# Minibinder against a phage tail terminator protein

The target is a phage tail terminator protein from Microbacterium; the sequence shown may be one domain of it.

Target sequence: MNDDQLTDRLCELLGLVPTFVWETDPDAVIPPGSVEIFYGAIPPEADRAIGVRVYGISSDNENTVRGRRAQLRTRGRRGSKNDADQIASTARTFLTGIVRRNGISSITDPSFSLLGDDGNGRQERTDNFTVILDNLEAFS

Starting binder: EKDREEIKKKMRDDVSEDVLEELFESVENGDVEGFVKTMLNADLKNEDKLEDYFELFKELFYAAEEKREEEEKR

Folding the sequences together gives this model.
Amino acid sequence: MNDDQLTDRLCELLGLVPTFVWETDPDAVIPPGSVEIFYGAIPPEADRAIGVRVYGISSDNENTVRGRRAQLRTRGRRGSKNDADQIASTARTFLTGIVRRNGISSITDPSFSLLGDDGNGRQERTDNFTVILDNLEAFS
Amino acid sequence: EKDREEIKKKMRDDVSEDVLEELFESVENGDVEGFVKTMLNADLKNEDKLEDYFELFKELFYAAEEKREEEEKR
């Protein structure tokens, strides 16, 4: 599984969470109050959002190729101190609890960094995860 | 209410009634993380249907939010 394919699968998984929206049709109407899921960067006009990026290989030894590193960048609604934290907590709970789905064995080792206010009253943070692939998917 | 009974029919063979009531309570309160925890910690008899079950509740969350917003305007 390539990094771009894994990023897509993570976006699809996150889209299962109620009010999280992974929508690839540019003409689709996004319900107000949704958390929008993006492949990569969050556009400036999106408030409640998660951007997903796979950025490295996680291995504890030279022969292990099942591990990947993934980052979720979360942005909260304007004027809220804690919306980004609540969105990120929900995403973490979901990802670390979903096992053996879409070629992924597990998602572990959550860590995060607080990025603060983006200058527009929107708090941002990054949450990083280790994604362990199924054996067949790791060597594809 | 009608949607609640339809969901119960689809899920009652796989989850307990107590779990279903917790799921619906989370919807009424807009508690997405609580819903996720309850769904993921359920002892599903058919784990292959987990994604289908998440999908059943999506529209209920939006409908419950609209109802709360309408009540707040009164």

Every structure and every binding outcome here is computed, not measured.

## Round 1: Phe35Ser, Glu47Ser, Glu51Gly, Tyr62Ala

If Phe35Ser, Glu47Ser, Glu51Gly and Tyr62Ala are made together, binding to the target is likely to be far poorer, so the starting design remains the incumbent. On binder helix 3, Phe35 rests against target Pro18; Ser35 hardly reaches it. On helix 4, Tyr62 covers target Thr19 and Pro31 and hydrogen-bonds to Ser34, all of which Ala62 gives up. Gly51 keeps only a trace of Glu51's contact with target Leu16, while residue 47 still bonds to Arg101 through its own backbone. The likely reason is lost side-chain bulk, though the swaps are not separated.

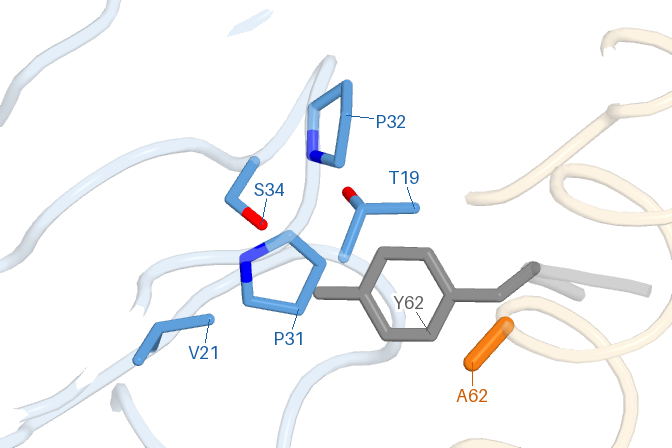
Tyr62Ala beside target Thr19, Val21, Pro31, Pro32 and Ser34 (blue), with the old side chain in gray and the new one in orange. In every panel, a dashed line is a polar contact in that particular model; the text follows the consensus of the predictions, so the two can differ.

## Round 2: Glu51Pro, Phe54Leu, Lys58Arg, Glu65Ile

Introducing Glu51Pro, Phe54Leu, Lys58Arg and Glu65Ile into the binder is predicted to raise its affinity for the target, and all four carry forward in a new incumbent. They sit on helix 4. Pro51 still touches target Leu16. Leu54 keeps Leu16 and Phe94 but gives up Phe54's contact with Pro18. Lys58 bonds to the backbone of target Gly15, Leu16 and Val17; Arg58 bonds to that of Gly15, Val17 and Phe20. Ile65 adds a faint contact with Thr19 and Gly33. Arginine's larger hydrogen-bonding group may suit this loop, but the gain belongs to the set.

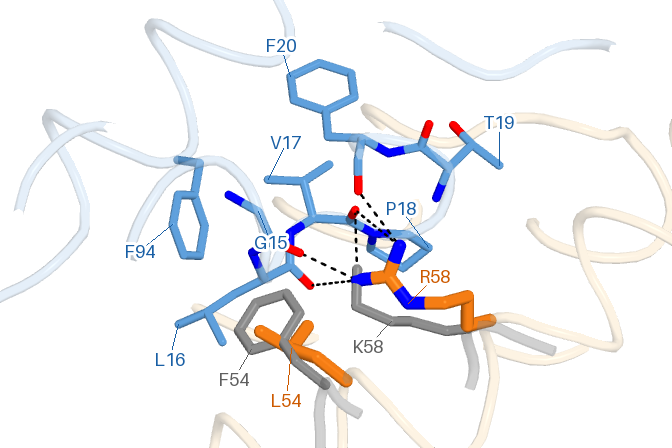
Lys58Arg and Phe54Leu near target Gly15, Leu16, Val17, Pro18, Thr19, Phe20 and Phe94.

## Round 3: Phe35Trp, Leu40Pro, Tyr62Lys, Ile65Val

The binder bearing Phe35Trp, Leu40Pro, Tyr62Lys and Ile65Val is predicted to engage the target far less tightly than the incumbent does, and none of the swaps is kept. In the incumbent, Phe35 meets target Pro18, Leu40 fills in against Phe94 and Gly97, and Tyr62 holds Thr19, Pro31 and Ser34. The variant's complex is too uncertain to give replacement contacts. Proline inside a helix tends to disrupt it, so Leu40Pro is a plausible contributor.

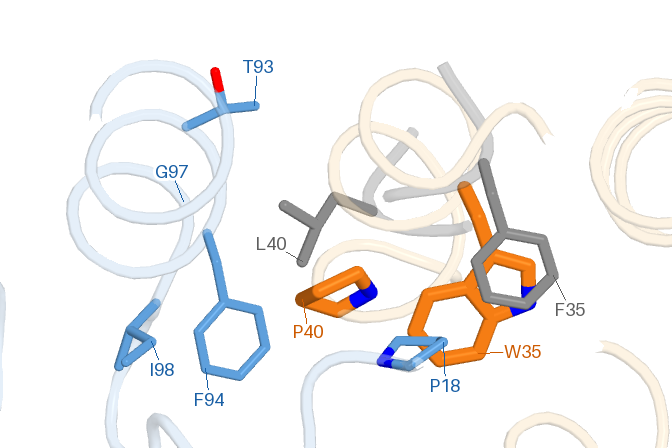
Leu40Pro and Phe35Trp near target Pro18, Thr93, Phe94, Gly97 and Ile98.

## Round 4: Phe35Tyr, Lys37Gly, Glu47Ser, Asp48Gly

Against the target, the variant with Phe35Tyr, Lys37Gly, Glu47Ser and Asp48Gly is predicted to perform far worse than the incumbent, which stays unchanged. Tyr35 still lies on target Pro18, and Ser47 keeps the backbone bond to Arg101. Residue 48, also on helix 4, has no steady contact before or after. The visible loss is on helix 3, where Lys37 leans on target Thr93 and Gly37 has no side chain to do so. Glycine also loosens helices, which may add to the damage at positions 37 and 48.

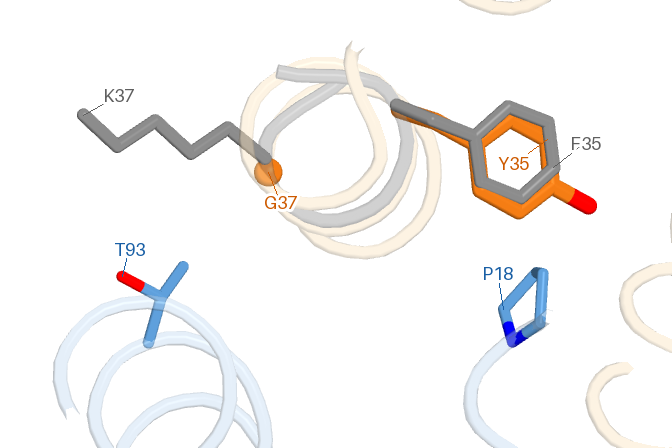
Phe35Tyr and Lys37Gly near target Pro18 and Thr93.

## Round 5: Glu33Met, Leu40Tyr, Leu50Glu, Tyr62Phe

If Glu33Met, Leu40Tyr, Leu50Glu and Tyr62Phe are made, binding to the target is likely to be far poorer, and the incumbent holds. Glu33, on helix 3, hydrogen-bonds to target Ser89 and Thr93 and also lies against Thr90. Met33 cannot make those bonds with its side chain. Leu50, on helix 4, packs against target Arg101. Glu50 brings a charge that could in principle attract that arginine, but the predicted placement is too unsure to show whether it does.

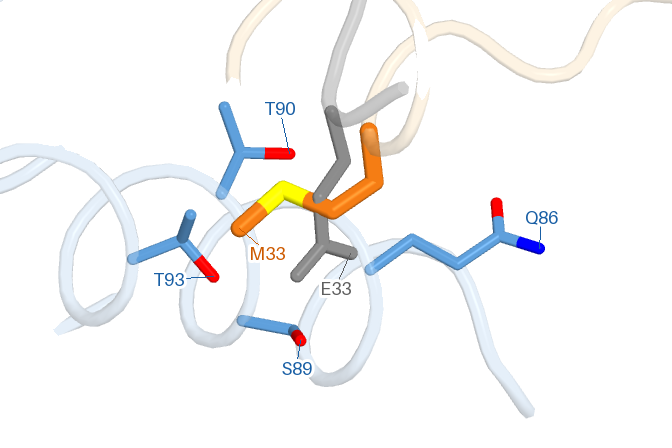
Glu33Met near target Gln86, Ser89, Thr90 and Thr93, with the variant laid onto the incumbent's pose.

## Round 6: Lys37Arg, Asp48Asn, Leu50Phe, Arg58Leu

Introducing Lys37Arg, Asp48Asn, Leu50Phe and Arg58Leu into the binder is predicted to lower its affinity for the target, so the incumbent stays. Arg37 retains the contact with target Thr93, and Phe50 reaches Phe94 as well as Arg101. Position 48 remains without steady contact. Leu58 rests on target Pro18 and Thr19, but a hydrocarbon side chain cannot replace Arg58's bonds to the loop backbone. That is a likely cost, alongside lost contacts from Val36 to Thr93 and Leu54 to Phe94, and the lost backbone bond from Glu47 to Arg101.

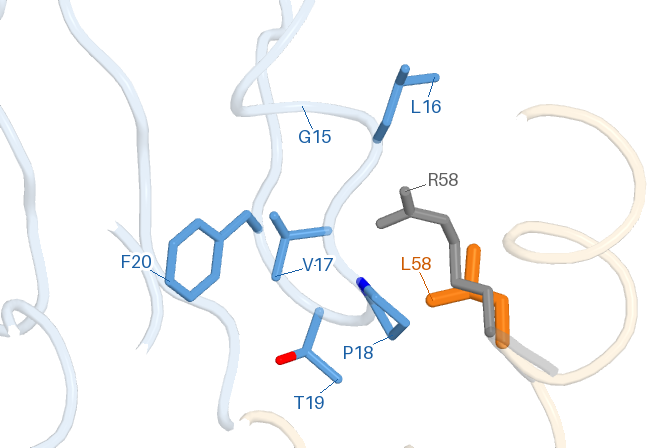
Arg58Leu near target Gly15, Leu16, Val17, Pro18, Thr19 and Phe20.

## Round 7: Arg4Phe, Glu33Leu, Lys37Glu, Tyr62Arg

The binder bearing Arg4Phe, Glu33Leu, Lys37Glu and Tyr62Arg is predicted to engage the target less tightly than the incumbent does, and is set aside. Position 4, on helix 1, is away from the target throughout. Leu33 still covers target Ser89 and Thr93 but makes no hydrogen bonds. Glu37 only grazes Thr93, and Val36 loses it. Arg62 keeps Pro31 while giving up Thr19 and Ser34. The thinner contact on both helices probably matters, with no single swap to blame.

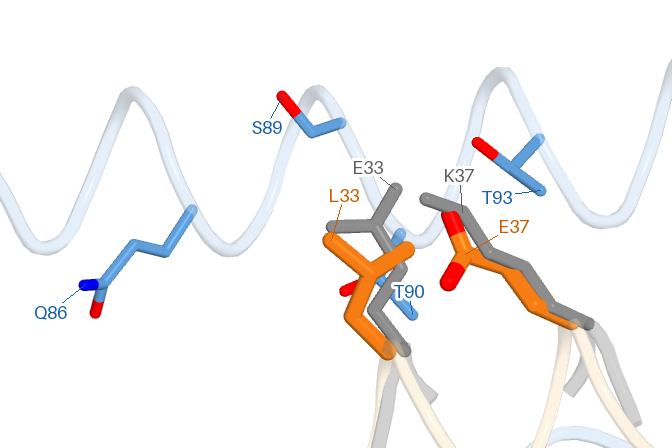
Glu33Leu and Lys37Glu near target Gln86, Ser89, Thr90 and Thr93.

## Round 8: Glu47Asp, Pro51Lys, Arg58Lys, Tyr62Leu

Against the target, the variant with Glu47Asp, Pro51Lys, Arg58Lys and Tyr62Leu is predicted to perform far worse than the incumbent, which is retained. Some contacts look richer: Asp47 forms a salt bridge with target Arg101 and bonds to the backbone of Asn102, and Lys51 still touches Leu16. Elsewhere, Lys58 bonds only to the backbone of Gly15, and Leu62 keeps Thr19 and Pro31 without the bond to Ser34. Those polar losses may outweigh the new salt bridge.

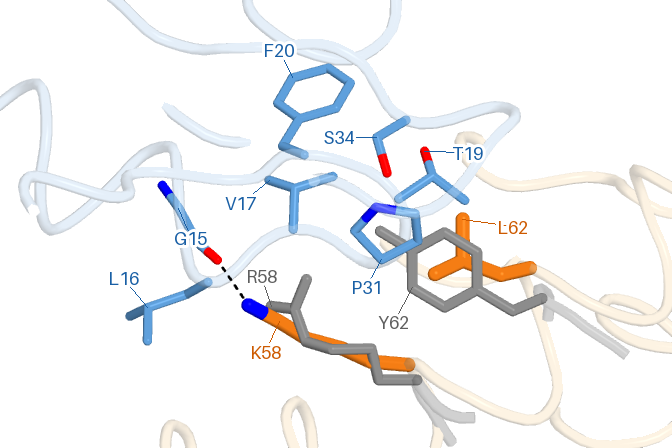
Arg58Lys and Tyr62Leu near target Gly15, Leu16, Val17, Thr19, Phe20, Pro31 and Ser34.

## Round 9: Leu40Phe, Arg58Glu, Phe61Tyr, Tyr62Met

If Leu40Phe, Arg58Glu, Phe61Tyr and Tyr62Met are made, binding to the target is likely to be far poorer, leaving the incumbent in place. Phe40 keeps target Phe94 and Gly97. On helix 4, Tyr61 holds Pro18 and adds Thr19, while Met62 trades Pro31 and Ser34 for Gly33. Glu58 reverses the arginine's charge and bonds only to the backbone of Thr19, instead of that of Gly15, Val17 and Phe20. This reduced hold on the loop is a likely factor.

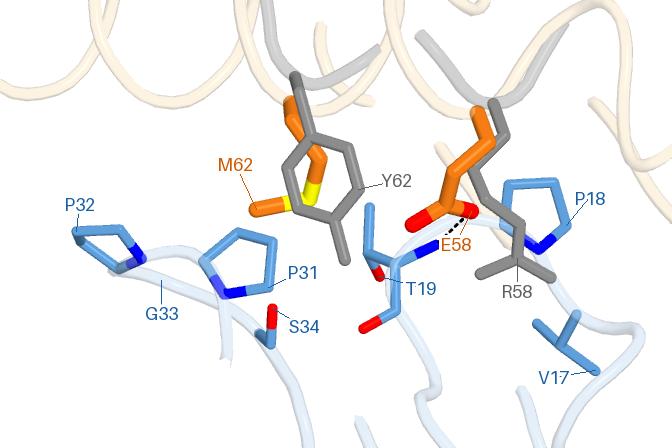
Tyr62Met and Arg58Glu near target Val17, Pro18, Thr19, Pro31, Pro32, Gly33 and Ser34.

## Round 10: Glu33Asp, Leu50Asn, Leu54Met, Phe61Trp

Introducing Glu33Asp, Leu50Asn, Leu54Met and Phe61Trp into the binder is predicted to lower its affinity for the target by a wide margin, and the incumbent carries on. Asp33 keeps the negative charge of Glu33 on a shorter side chain, which may not reach target Ser89 and Thr93 as well. Leu50 normally meets Arg101, Leu54 meets Leu16 and Phe94, and Phe61 meets Pro18. No dependable pose emerges, so the fate of these contacts is unknown.

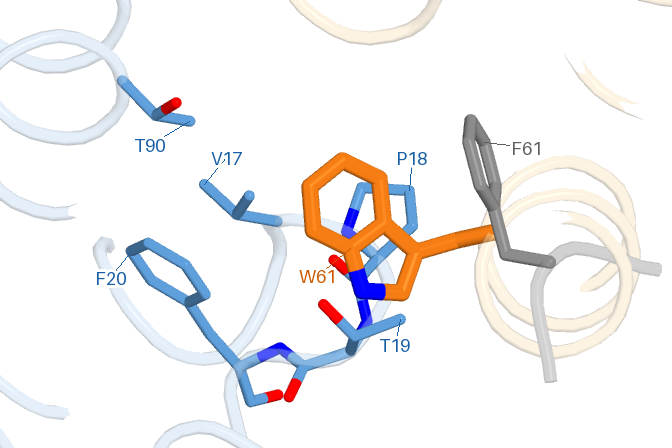
Phe61Trp near target Val17, Pro18, Thr19, Phe20 and Thr90, with the variant laid onto the incumbent's pose.

## Round 11: Asp48Ser, Leu50Thr, Pro51Ala, Arg58His

The binder bearing Asp48Ser, Leu50Thr, Pro51Ala and Arg58His is predicted to engage the target far less tightly than the incumbent does, so it goes no further. Thr50 stays on target Arg101 and adds a hydrogen bond, Ala51 still touches Leu16, and position 48 remains uninvolved. His58 bonds to the backbone of Leu16, Val17 and Thr19, and lies against Val17 and Pro18. The contacts shift more than they shrink, and do not explain so large a drop.

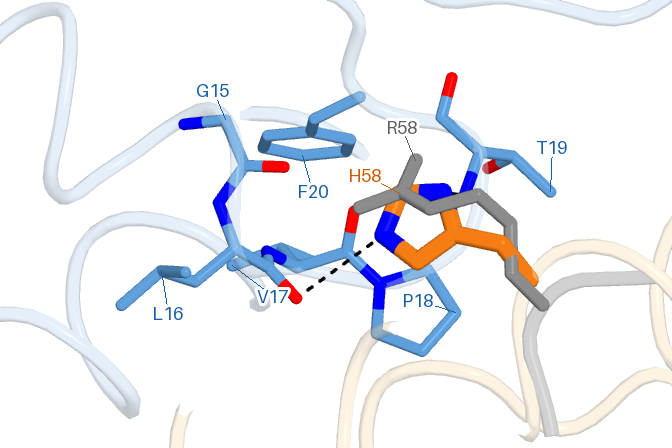
Arg58His near target Gly15, Leu16, Val17, Pro18, Thr19 and Phe20.

## Round 12: Lys2Leu, Val19Thr, Asn46Asp, Glu70Ala

Against the target, the variant with Lys2Leu, Val19Thr, Asn46Asp and Glu70Ala is predicted to perform better than the incumbent, and it takes over with all four swaps. Lys2 sits in a loop before helix 1, Val19 on helix 2, Asn46 in the loop before helix 4, and Glu70 late in helix 4. None has a steady target contact before or after. The interface therefore does not explain the gain, and nothing shows which swap matters.

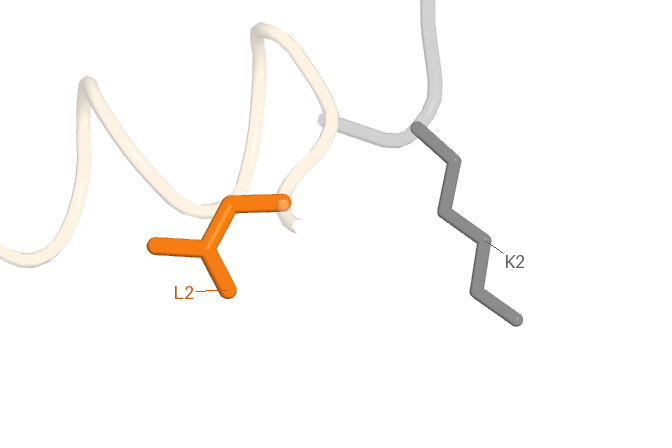
Lys2Leu, with the old binder laid onto the new pose and no target residue close enough to be drawn.

## Round 13: Pro51Glu, Leu54Phe, Tyr62Phe, Glu69Arg

If Pro51Glu, Leu54Phe, Tyr62Phe and Glu69Arg are made, binding to the target is likely to be poorer, and round 12's design remains the incumbent. Positions 51 and 54 return to their starting residues and keep their contacts with target Leu16, and Phe54 also keeps Phe94. Arg69 makes slight contact with Pro32. Phe62 retains Thr19 and Pro31 but, lacking tyrosine's hydroxyl, loses the bond to Ser34, one plausible part of the decline.

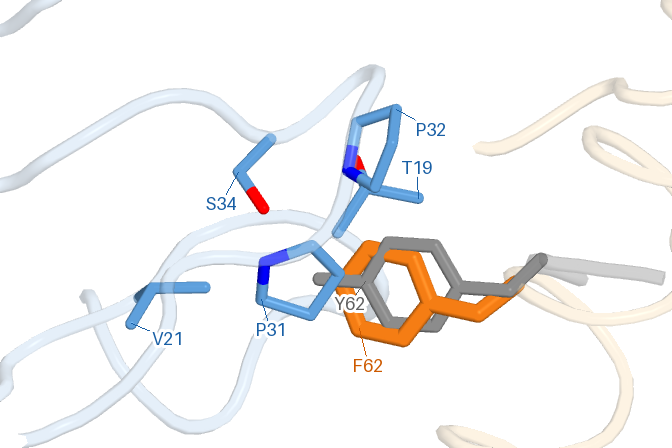
Tyr62Phe near target Thr19, Val21, Pro31, Pro32 and Ser34.

## Round 14: Glu33Lys, Leu54Ile, Arg58Lys, Phe61Tyr

Introducing Glu33Lys, Leu54Ile, Arg58Lys and Phe61Tyr into the binder is predicted to lower its affinity for the target, and the incumbent is kept. Lys33 still bonds to target Ser89 but loses the bond to Thr93, and its positive charge lies near that of Arg92, a likely repulsion. Ile54 leaves Leu16 and Phe94 for Pro18. Lys58 keeps only the backbone bond to Gly15, while Tyr61 adds Thr19 to Pro18.

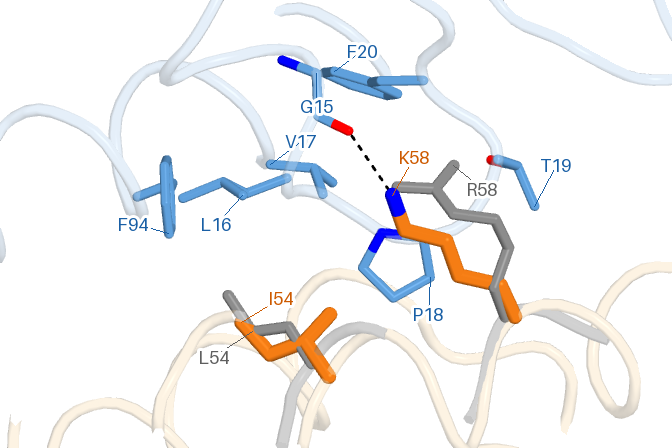
Arg58Lys and Leu54Ile near target Gly15, Leu16, Val17, Pro18, Thr19, Phe20 and Phe94.

## Round 15: Glu33Asp, Leu40Gln, Pro51Leu, Arg58Ile

The binder bearing Glu33Asp, Leu40Gln, Pro51Leu and Arg58Ile is predicted to engage the target far less tightly than the incumbent does, and is dropped. Gln40 puts a polar group where Leu40 meets target Phe94 and Gly97, and Ile58 cannot make Arg58's side-chain bonds to the loop. Both are plausible costs, but the predicted complex is too uncertain to confirm them or to place Asp33 and Leu51.

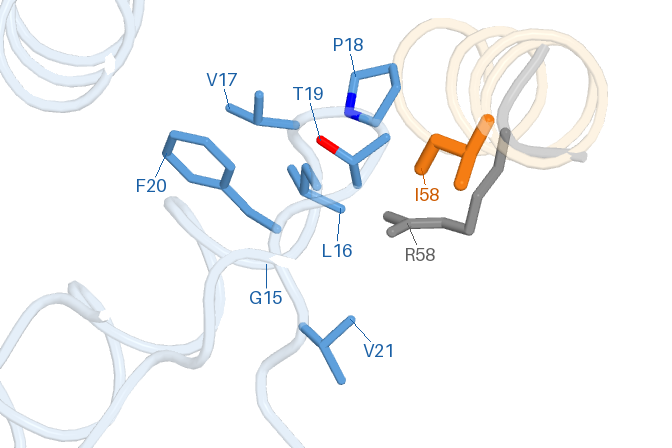
Arg58Ile near target Gly15, Leu16, Val17, Pro18, Thr19, Phe20 and Val21, with the variant laid onto the incumbent's pose.

## Round 16: Glu33Leu, Gly34Ala, Asn41Ala, Asp43Pro

Against the target, the variant with Glu33Leu, Gly34Ala, Asn41Ala and Asp43Pro is predicted to perform about on par with the incumbent, which is not replaced. Leu33 loses the hydrogen bonds to target Ser89 and Thr93 but still packs against both. Positions 34 and 41, on helix 3, and 43, in the following loop, have no steady contact either way. Leu40 gains Thr93 as Lys37 loses it. Either Glu33's bonds count for little, or another change offsets their loss.

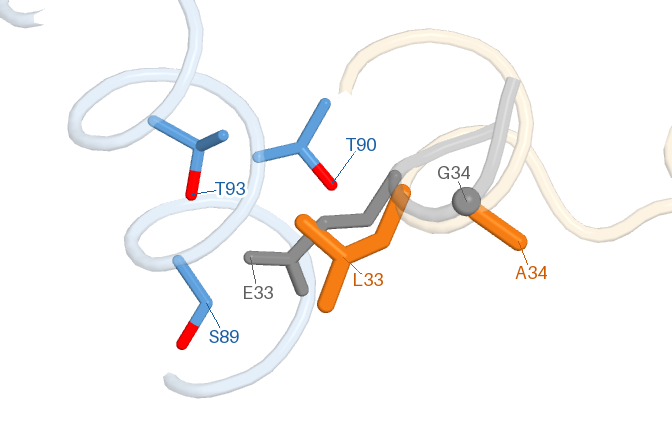
Glu33Leu and Gly34Ala near target Ser89, Thr90 and Thr93.

## Round 17: Val32Thr, Glu33Arg, Leu50Tyr, Phe61Trp

If Val32Thr, Glu33Arg, Leu50Tyr and Phe61Trp are made, binding to the target is likely to be far poorer, so the incumbent stands. Val32, on helix 3, lightly brushes target Val17, Pro18, Thr19 and Thr90; Thr32 settles on Thr90 alone. Arg33 keeps the bonds to Ser89 and Thr93, Tyr50 stays on Arg101, and Trp61 covers Pro18 and Thr19. With so much preserved, the contacts leave the large drop unexplained.

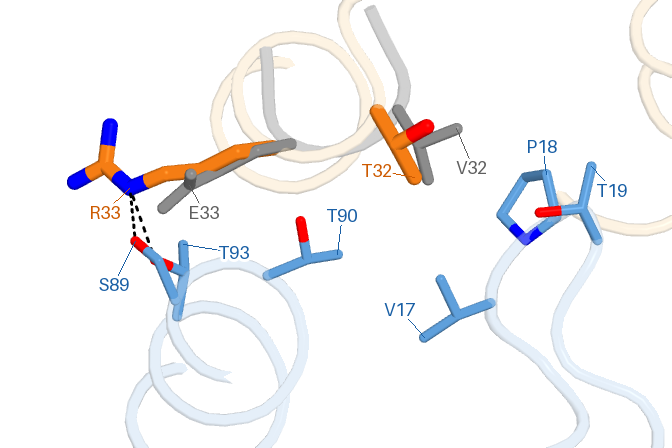
Glu33Arg and Val32Thr near target Val17, Pro18, Thr19, Ser89, Thr90 and Thr93.

## Round 18: Val32Gln, Glu33Tyr, Leu50Trp, Leu54Trp

Introducing Val32Gln, Glu33Tyr, Leu50Trp and Leu54Trp into the binder is predicted to lower its affinity for the target, and the incumbent persists. Gln32 gains hydrogen bonds to Thr19 and the backbone of Pro18. Trp50 spreads over Leu13, Leu16, Phe94 and Arg101, and Trp54 adds Pro18. In exchange, Tyr33 loses Glu33's bonds, and Pro51 loses Leu16. Two bulky tryptophans may crowd their neighbors, so more contact need not mean a better fit.

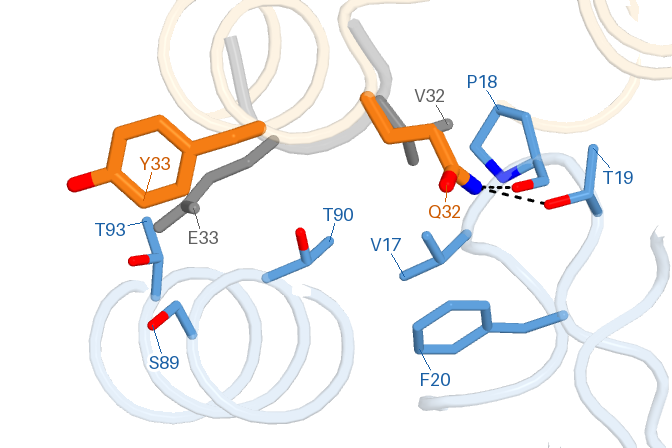
Glu33Tyr and Val32Gln near target Val17, Pro18, Thr19, Phe20, Ser89, Thr90 and Thr93.

## Round 19: Leu40Ile, Glu47Gln, Arg58Gln, Phe61Tyr

The binder bearing Leu40Ile, Glu47Gln, Arg58Gln and Phe61Tyr is predicted to engage the target far less tightly than the incumbent does, and is not adopted. Ile40 keeps target Phe94 and Gly97, Gln47 keeps its backbone bond to Arg101, and Tyr61 adds Thr19 to Pro18. Gln58, shorter and uncharged, bonds to the backbone of Val17 and Thr19 but not Gly15 or Phe20. That may contribute, though it hardly accounts for the whole drop.

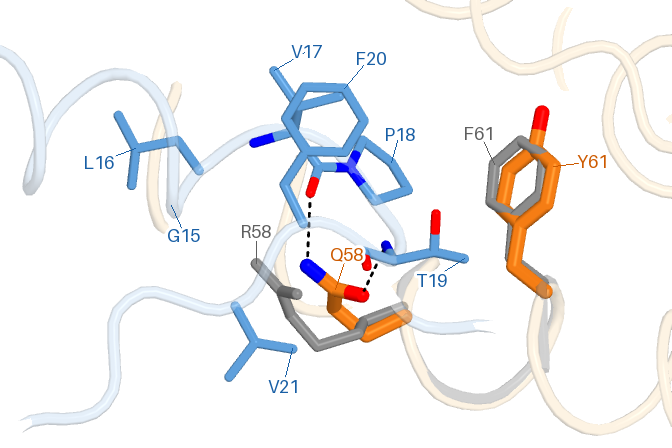
Arg58Gln and Phe61Tyr near target Gly15, Leu16, Val17, Pro18, Thr19, Phe20 and Val21.

## The overall best

The best design is the one from round 12, predicted to be far better than the start. It combines the swaps of rounds 2 and 12.

Final binder: ELDREEIKKKMRDDVSEDTLEELFESVENGDVEGFVKTMLNADLKDEDKLPDYLELFRELFYAAIEKREAEEKR

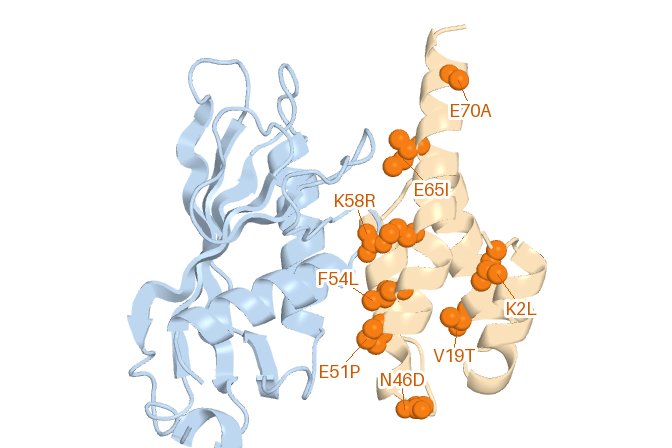
The whole final complex, with the target in pale blue, the binder in pale orange, and side chains that differ from the start as orange spheres.

## What this target wants from a binder

The predictions favor two neighboring helices that share the work. On helix 3, Phe35 and Leu40 supply hydrophobic contact to target Pro18 and to Phe94 and Gly97. Every replacement tried there falls in a losing set, even when the contacts survive. Lys37 adds contact with Thr93, where glycine and glutamate both reach less well. Glu33 offers hydrogen bonds to Ser89 and Thr93, but leucine appears in a set that performs about equally, so an acid is a preference rather than a requirement.

On helix 4, a long, positively charged arginine at 58 is favored for bonding to the backbone of the Gly15 to Phe20 loop. Lysine serves in the starting design but loses in later sets, as do the neutral, acidic and hydrophobic options. Tyr62 is best kept for its combination of aromatic contact and a hydrogen bond to Ser34. Leu50, Leu54 and Phe61 favor moderate hydrophobic bulk against Arg101, Leu16 with Phe94, and Pro18, respectively; larger aromatics there gain contacts without a predicted benefit. Pro51 works in the best design, while residue 47 mostly contributes through its backbone.

What to avoid is proline or glycine within the contacting helices without checking the fold, polar groups in the Leu40 pocket, and counting contacts as if they were affinity. Proline at 51 shows that the first caution is not absolute. Because swaps always come in fours, these are leanings for each position, not isolated effects. Round 12 adds that residues far from the target can also matter, for reasons the contacts do not reveal.